Substitutions in a minibinder against PrpC

The target is the bacterial serine/threonine phosphatase PrpC.

Target sequence: MRIEAAGSTHVGMKRSRNEDSFLVFEEERLFVVADGMGGHVSGEIASSLAVAEMEAFFRLSGRDRELTWPFKMEPDRNYEENRLATAIKQANARIVSQSRTDPRCKGMGTTVAALHLADGAAYIAWAGDSRVYRLRDGELLQLSEDHSLLNDLIKANKLSPEEVEHFPHKNVIVRALGIQDALPVDVIRDAPRPDDLYLLCSDGLSGLVSDGEIAAILGQVGDDRTAVDALIESANAAGGNDNITVVLVRCRAA

Starting binder sequence: QKSIFEYISREELKEMFFELREENPELSDKELQLLFTKKVIEKYFSDESDKDFNLTILVYALNAVRDYIDLTEEELADVLLEIYKIIQNYEDF

In silico complex, binder last:
Amino acid sequence: MRIEAAGSTHVGMKRSRNEDSFLVFEEERLFVVADGMGGHVSGEIASSLAVAEMEAFFRLSGRDRELTWPFKMEPDRNYEENRLATAIKQANARIVSQSRTDPRCKGMGTTVAALHLADGAAYIAWAGDSRVYRLRDGELLQLSEDHSLLNDLIKANKLSPEEVEHFPHKNVIVRALGIQDALPVDVIRDAPRPDDLYLLCSDGLSGLVSDGEIAAILGQVGDDRTAVDALIESANAAGGNDNITVVLVRCRAA
Amino acid sequence: QKSIFEYISREELKEMFFELREENPELSDKELQLLFTKKVIEKYFSDESDKDFNLTILVYALNAVRDYIDLTEEELADVLLEIYKIIQNYEDF
Repeated sequence: MRIEAAGSTHVGMKRSRNEDSFLVFEEERLFVVADGMGGHVSGEIASSLAVAEMEAFFRLSGRDRELTWPFKMEPDRNYEENRLATAIKQANARIVSQSRTDPRCKGMGTTVAALHLADGAAYIAWAGDSRVYRLRDGELLQLSEDHSLLNDLIKANKLSPEEVEHFPHKNVIVRALGIQDALPVDVIRDAPRPDDLYLLCSDGLSGLVSDGEIAAILGQVGDDRTAVDALIESANAAGGNDNITVVLVRCRAA
Repeated sequence: QKSIFEYISREELKEMFFELREENPELSDKELQLLFTKKVIEKYFSDESDKDFNLTILVYALNAVRDYIDLTEEELADVLLEIYKIIQNYEDF
């Protein structure tokens, strides 16, 4: 399976700083979007540390599969699932460490949404409300599940359908890197097919552009680089309220 | 507007939590978490902040100490629901 990737980021129309970061690491087939948060410049620092630490871990573990990892392997996860989860936990530990030693970084954090392609599988891992989708046969499916207060209450059956519909605090997240010492990381596996398109994005896209409109743009634009630009333009046209980051990963027959 | 990260220290929250636990050894972890939530409101809430900001403060505080409490998934959901209800009932936050 050959992989084609494109990514871009834009500050949006309302912000003076872009606190998002992304990674396109074609050598290791690792792709990441991180949505930083924090005062001063610390959101930029958190998101850039996340992608840098994940890149470094994948580079090192790609060269030495017998490398001893600093975190406990989950016995119900395979090697690549544990590798991806460990990369995010390493990034969390680095962000926590930086926040302790630099007063400008106190309280900084970031979301992460990550895709890794290996051995005919797609591995998806995330913490927060940045998202991973798959477009297949015109159908856009969200593979990640937002770590939001709303979703946690829904999963626990604490809200009626009317309360869900009218929930006012949709943007409140319950997980991010830099906050917990022992960060829980969700990991799932998908089976890619030729011509599948994976989309990783920050909430600057998904908070303003509906899934239906995202699918329409991806279906109408045949070139993935142009599609990245069209998605960002659509978010900016819808208000551009937040930083906007998009990574597209296309699967092709070898 | 204002970043919660300018007002909240993760280490300060942990110190506050451990002091409360030491002072209240009879409380369950859920009861202790709810007491901690009340103390976070007293210390960090601002009349100038909106409900989303105040709710984010409480969720951040929960996560800052979550490694040190043993809550079931249902107990965690109960705590999150109570945090939401606290914010909905405060007209002046």

All structures here are computed rather than measured, so read every effect on binding as a prediction.

Step 1. With the starting binder as the reference, what does p.Tyr68His do in helix 3? Prediction: It ranks better and becomes the new reference. Tyrosine hydrogen-bonds to target Asp181, whereas histidine finds no lasting partner. Binder Lys14 also leaves the like-charged target Arg100, which may help, but the contacts do not clearly explain the gain.

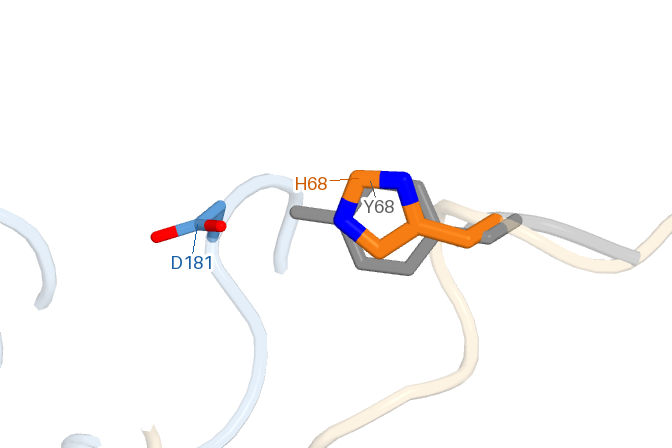
Binder p.Tyr68His beside target Asp181, with the old side chain gray, the new one orange and target residues blue. Here and below, any dashes link polar atoms that lie close in one sampled model; the description keeps to bonds found in a majority of the models.

Step 2. How do p.Asp52Asn and p.Asn63His, both in helix 3, fare together? Prediction: The pair ranks worse and is dropped. Asn52 keeps the hydrogen bond to target His169 and adds one to Asn171, but stops packing against His169. His63 still bonds to the target's Val174 backbone, while its packing shifts from Gln180 to Val174. Binder Glu6 loses target His40. Neither substitution can be blamed individually.

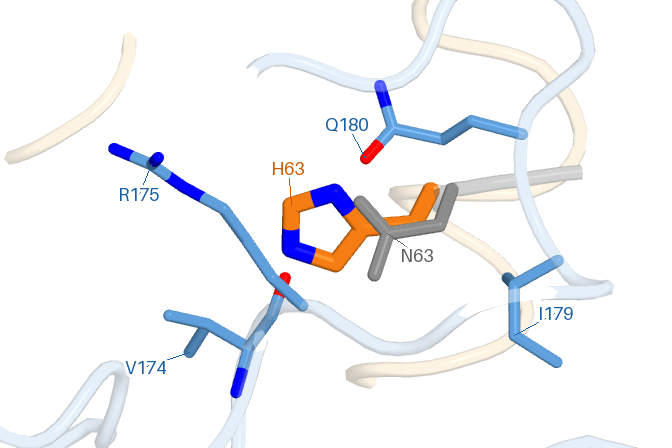
Binder p.Asn63His with target Val174, Arg175, Ile179 and Gln180.

Step 3. What follows from p.Lys2Arg in the binder's N-terminal loop? Prediction: It is harmless, ranking about level, and the reference stays. Neither side chain holds a contact with the target, so exchanging one positive residue for another probably matters little here.

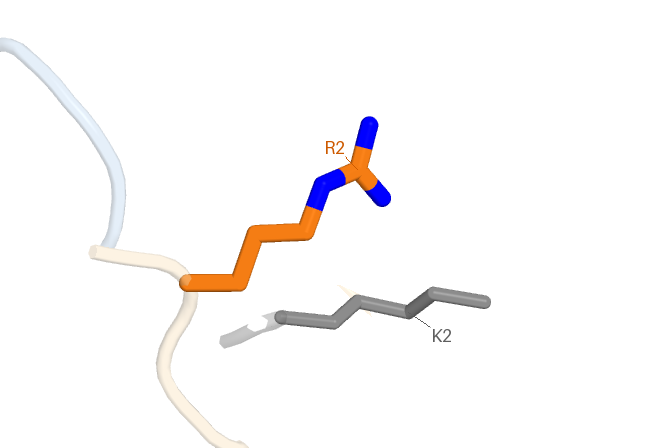
Binder p.Lys2Arg, with no target residue near enough to draw.

Step 4. What does p.Glu6Leu do in the same loop? Prediction: It ranks worse and is not kept. Glutamate hydrogen-bonds to and packs against target His40, while leucine only grazes target Lys106 and Gly107. Binder Arg66 also loses target Gln180. This spot may suit a polar side chain.

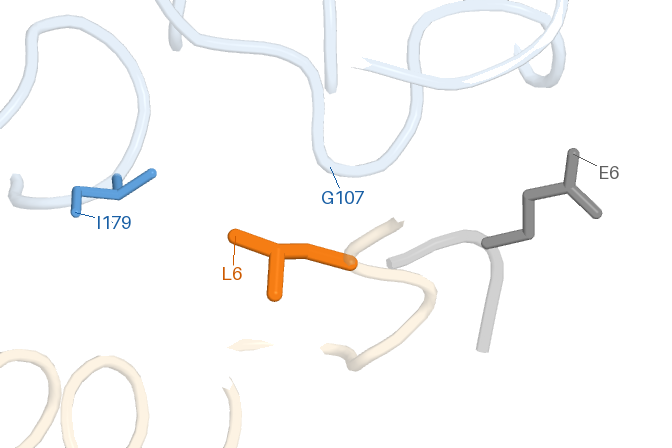
Binder p.Glu6Leu near target Gly107 and Ile179, with the old binder superposed on the new pose.

Step 5. How does p.Asp67Gln in helix 3 compare? Prediction: It ranks far worse, so Asp67 remains. Although close to the negative target Asp181, aspartate hydrogen-bonds to the backbone of Asp181 and Ala182 and packs against Ala182. Glutamine retains only a bond to Asp181, and binder Ser9, Arg10 and Arg66 lose contacts too. Its extra methylene probably overshoots the backbone site.

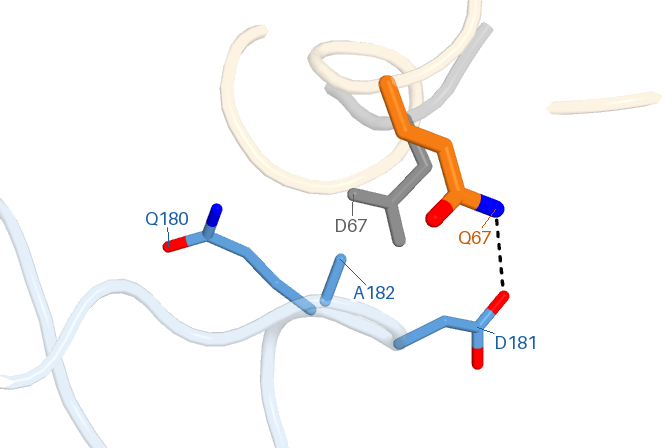
Binder p.Asp67Gln with target Gln180, Asp181 and Ala182.

Step 6. What is the effect of p.Leu81Tyr in helix 4? Prediction: The substitution is predicted to be helpful and joins the reference. Both residues lie against target Leu153 and Lys158, and the broader ring may cover their nonpolar carbons more fully. The gain comes even though binder Glu6 loses target His40 and binder Glu74 loses its salt bridge to Lys158.

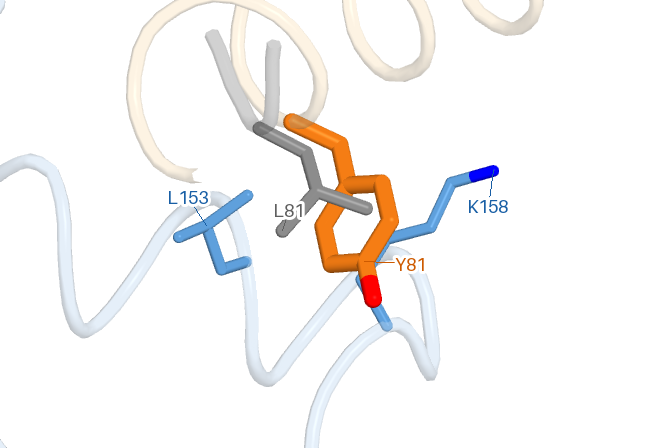
Binder p.Leu81Tyr with target Leu153 and Lys158.

Step 7. What happens with p.Val59Ile and p.Asp67Asn together in helix 3? Prediction: The design ranks better, and both are carried forward. Isoleucine keeps valine's contact with target Val174 and also reaches Leu149. Asparagine preserves the bonds to the target's Asp181 and Ala182 backbone without bringing a negative charge. Binder Lys14 now forms a salt bridge with Asp181. Fuller packing and reduced repulsion are both plausible causes, and their shares cannot be separated.

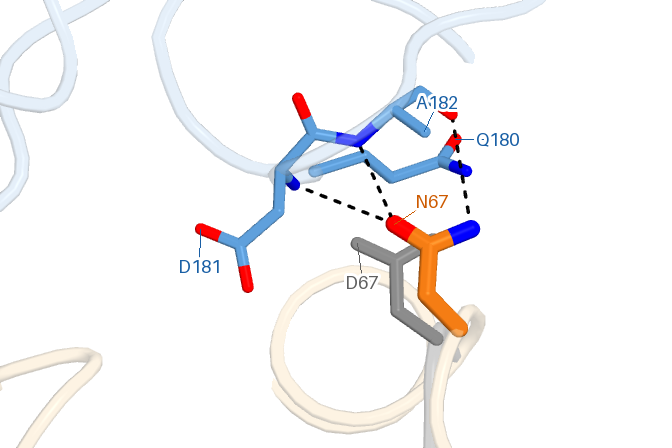
Binder p.Asp67Asn with target Gln180, Asp181 and Ala182.

Step 8. How does the binder respond to p.Phe5Leu in the N-terminal loop plus p.Glu11Lys in helix 1? Prediction: It ranks worse, leaving the reference unchanged. Phe5 rests on target Met37, Gly38 and Gly107, and Glu11 forms a salt bridge with target Arg100. Neither replacement keeps a stable contact. Leucine may be too small, lysine may be repelled by Arg100, or both.

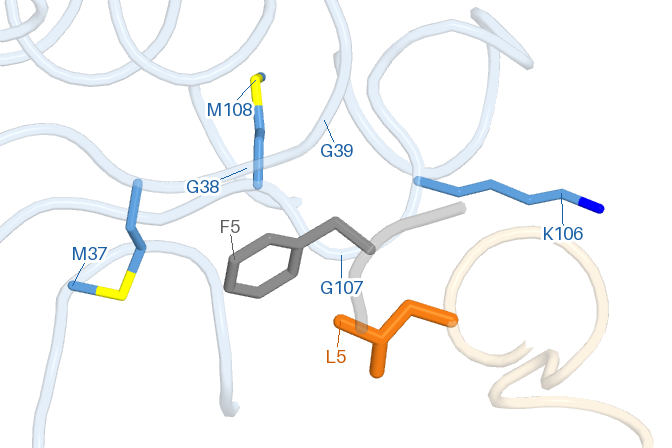
Binder p.Phe5Leu with target Met37, Gly38, Gly39 and Gly107.

Step 9. What comes of p.Arg10Met in helix 1 with p.Tyr81Arg in helix 4? Prediction: The combination ranks far worse and is discarded. Arg10 forms a salt bridge with target Asp181 and bonds to the Ile179 backbone, while Tyr81 covers target Leu153 and Lys158. The variant cannot be placed reliably on the target, so its contacts are unknown. Methionine cannot form that bridge, and arginine might repel Lys158, but either explanation is tentative.

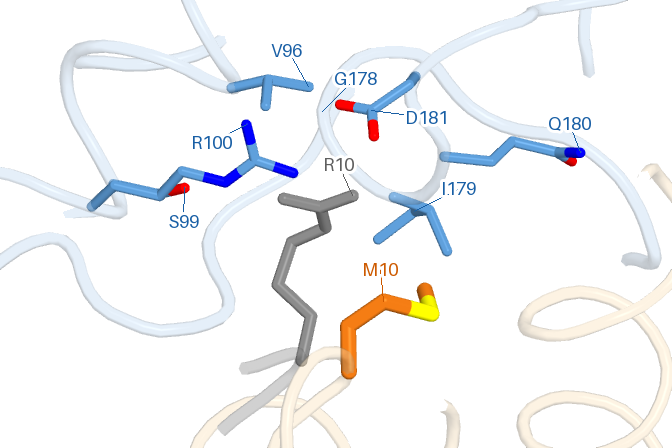
Binder p.Arg10Met with target Arg100, Ile179 and Asp181.

Step 10. What does p.Glu6Gln change in the N-terminal loop? Prediction: The ranking hardly moves, and Glu6 is retained. In this reference glutamate packs against target Gly39, and glutamine does likewise. Set beside step 4, this suggests that polarity or shape matters more here than charge.

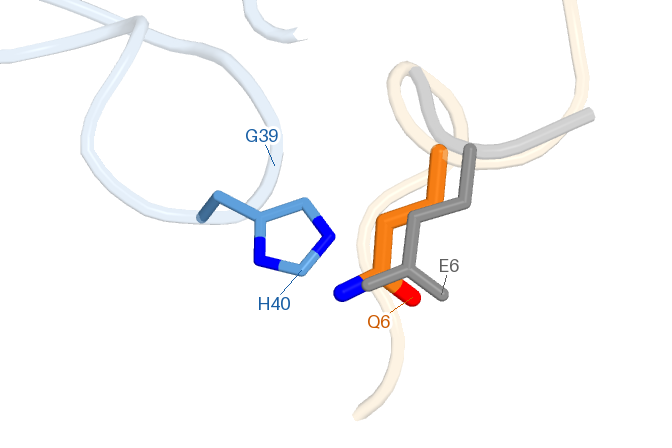
Binder p.Glu6Gln with target Gly39 and His40.

Step 11. How does p.Ala77Glu in helix 4 fare? Prediction: It is predicted to be very harmful and is rejected. Alanine just brushes target Leu153, Ala156 and Lys158. Glutamate presses against Ala156 but gains no salt bridge to Lys158. A larger, charged group probably fits poorly in this close, largely nonpolar space.

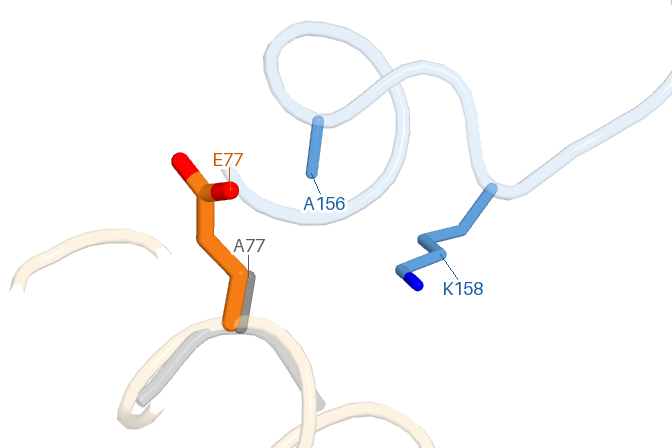
Binder p.Ala77Glu with target Ala156 and Lys158.

Step 12. What about p.Asp78Tyr, next along helix 4? Prediction: This design ranks far worse, and the reference stands. Aspartate forms a salt bridge with target Lys158, whereas tyrosine settles on no target residue. Binder Glu11, Tyr60 and Arg66 lose packing elsewhere, suggesting that the bridge helps position the whole binder.

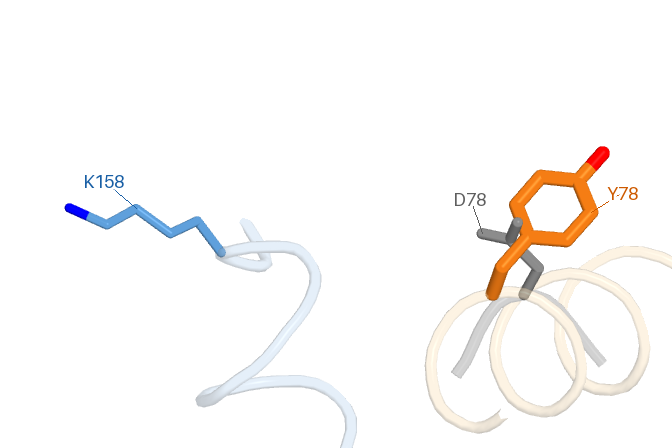
Binder p.Asp78Tyr with target Lys158.

Step 13. What does p.Arg10Gly do in helix 1? Prediction: It is predicted to be harmful and is set aside. Glycine gives up the links to target Asp181 and Ile179, which apparently outweigh arginine's closeness to the positive target Arg100. Glycine may also loosen the helix.

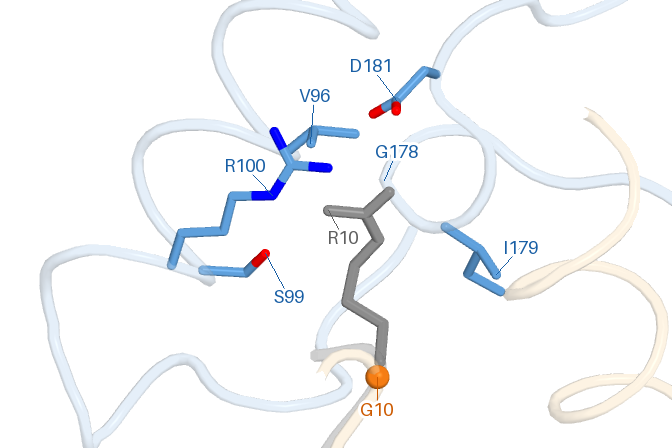
Binder p.Arg10Gly with target Arg100, Ile179 and Asp181.

Step 14. How does p.Arg10Leu compare at the same position? Prediction: Leucine ranks worse than the reference, so arginine stays. It only skims target Val96, Gly178 and Ile179, and binder Phe5, Glu11 and Arg66 lose some packing. Since leucine suits helices, the missing salt bridge and hydrogen bond are the likelier common cause here and in step 13.

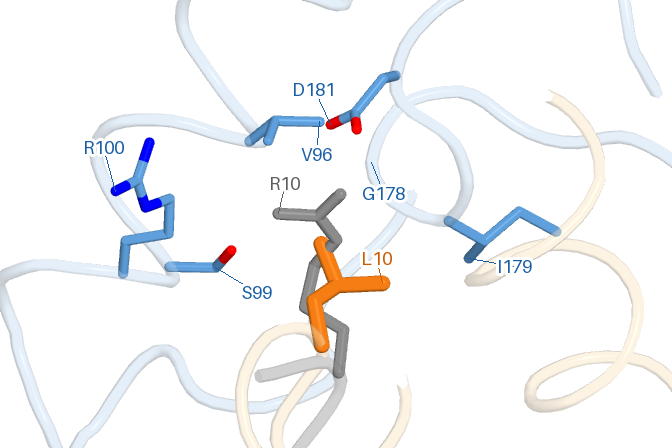
Binder p.Arg10Leu with target Val96, Gly178, Ile179 and Asp181.

Step 15. What results from p.Arg66Met in helix 3 and p.Gln88Ile in helix 4? Prediction: Together they rank worse, and neither is kept. Methionine packs against target Gln180 as arginine does. Isoleucine replaces glutamine's hydrogen bond to target His169 with a glancing contact. That loss could explain the drop, although position 66 may contribute.

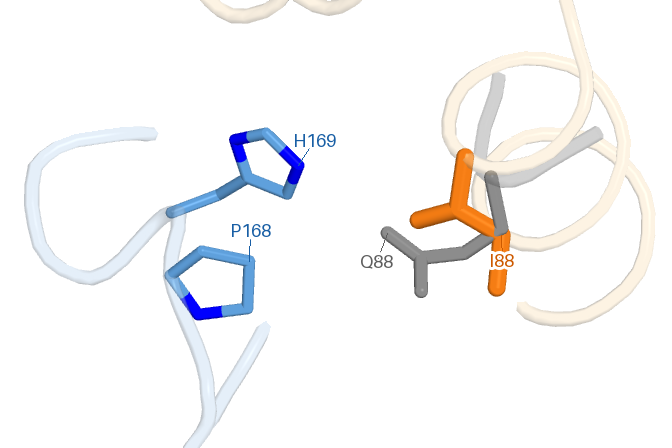
Binder p.Gln88Ile with target Pro168 and His169.

Step 16. What does p.Arg66Gln do in helix 3? Prediction: It ranks worse, and the reference is unchanged. Arginine lies against target Gln180, which the shorter glutamine scarcely reaches. Length may matter, though step 15 leaves open whether charge does too.

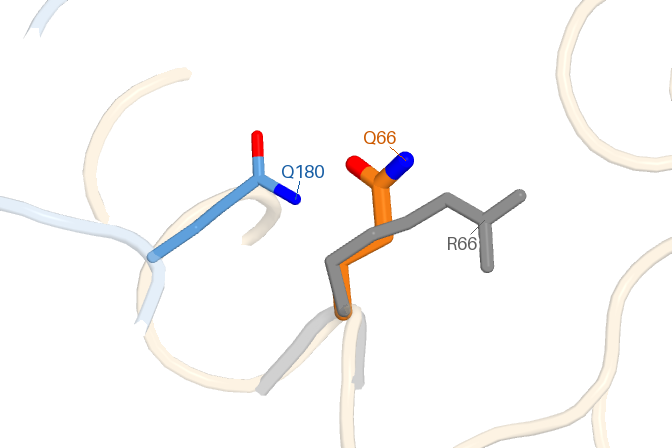
Binder p.Arg66Gln with target Gln180.

The best design is the one from step 7, carrying p.Val59Ile, p.Asp67Asn, p.Tyr68His and p.Leu81Tyr. It ranks far better than the start, and its interface is predicted with confidence.

Final binder sequence: QKSIFEYISREELKEMFFELREENPELSDKELQLLFTKKVIEKYFSDESDKDFNLTILIYALNAVRNHIDLTEEELADVLYEIYKIIQNYEDF

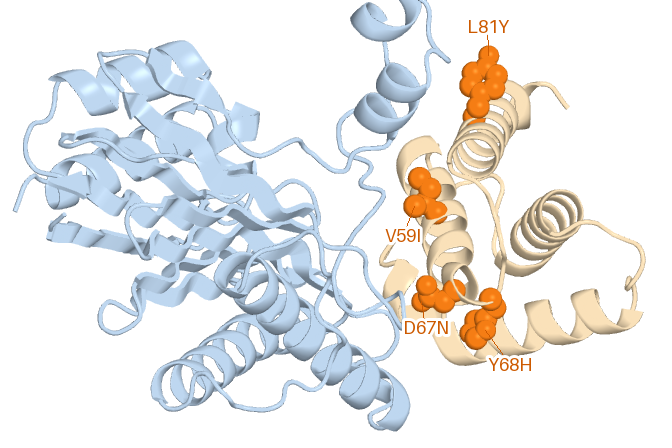
The final complex, with the target pale blue, the binder pale orange and side chains that differ from the start as orange spheres.

For this target, the predictions favor nonpolar cover of Leu149, Leu153, Phe167, Val172, Val174 and Ile179, supplied by binder Leu55, Ile59, Tyr60, Leu80, Tyr81 and Tyr84. Of these, only Tyr81 shows a benefit in isolation. Binder Phe5 adds a ring against the target's Met37 and nearby glycines.

Around this packing, the predictions favor matched charges: binder Arg10 with target Asp181, Asp78 with Lys158 and, less certainly, Glu11 with Arg100. Short polar side chains at binder positions 63 and 67 bond to the target backbone, while binder Asp52 and Gln88 bond to His169. The binder also does best with a polar residue at 6, a long arginine at 66, a small alanine at 77 and histidine rather than tyrosine at 68. The changes to avoid are lengthening residue 67, placing a bulky charge at 77, and removing the salt bridges at 10 and 78.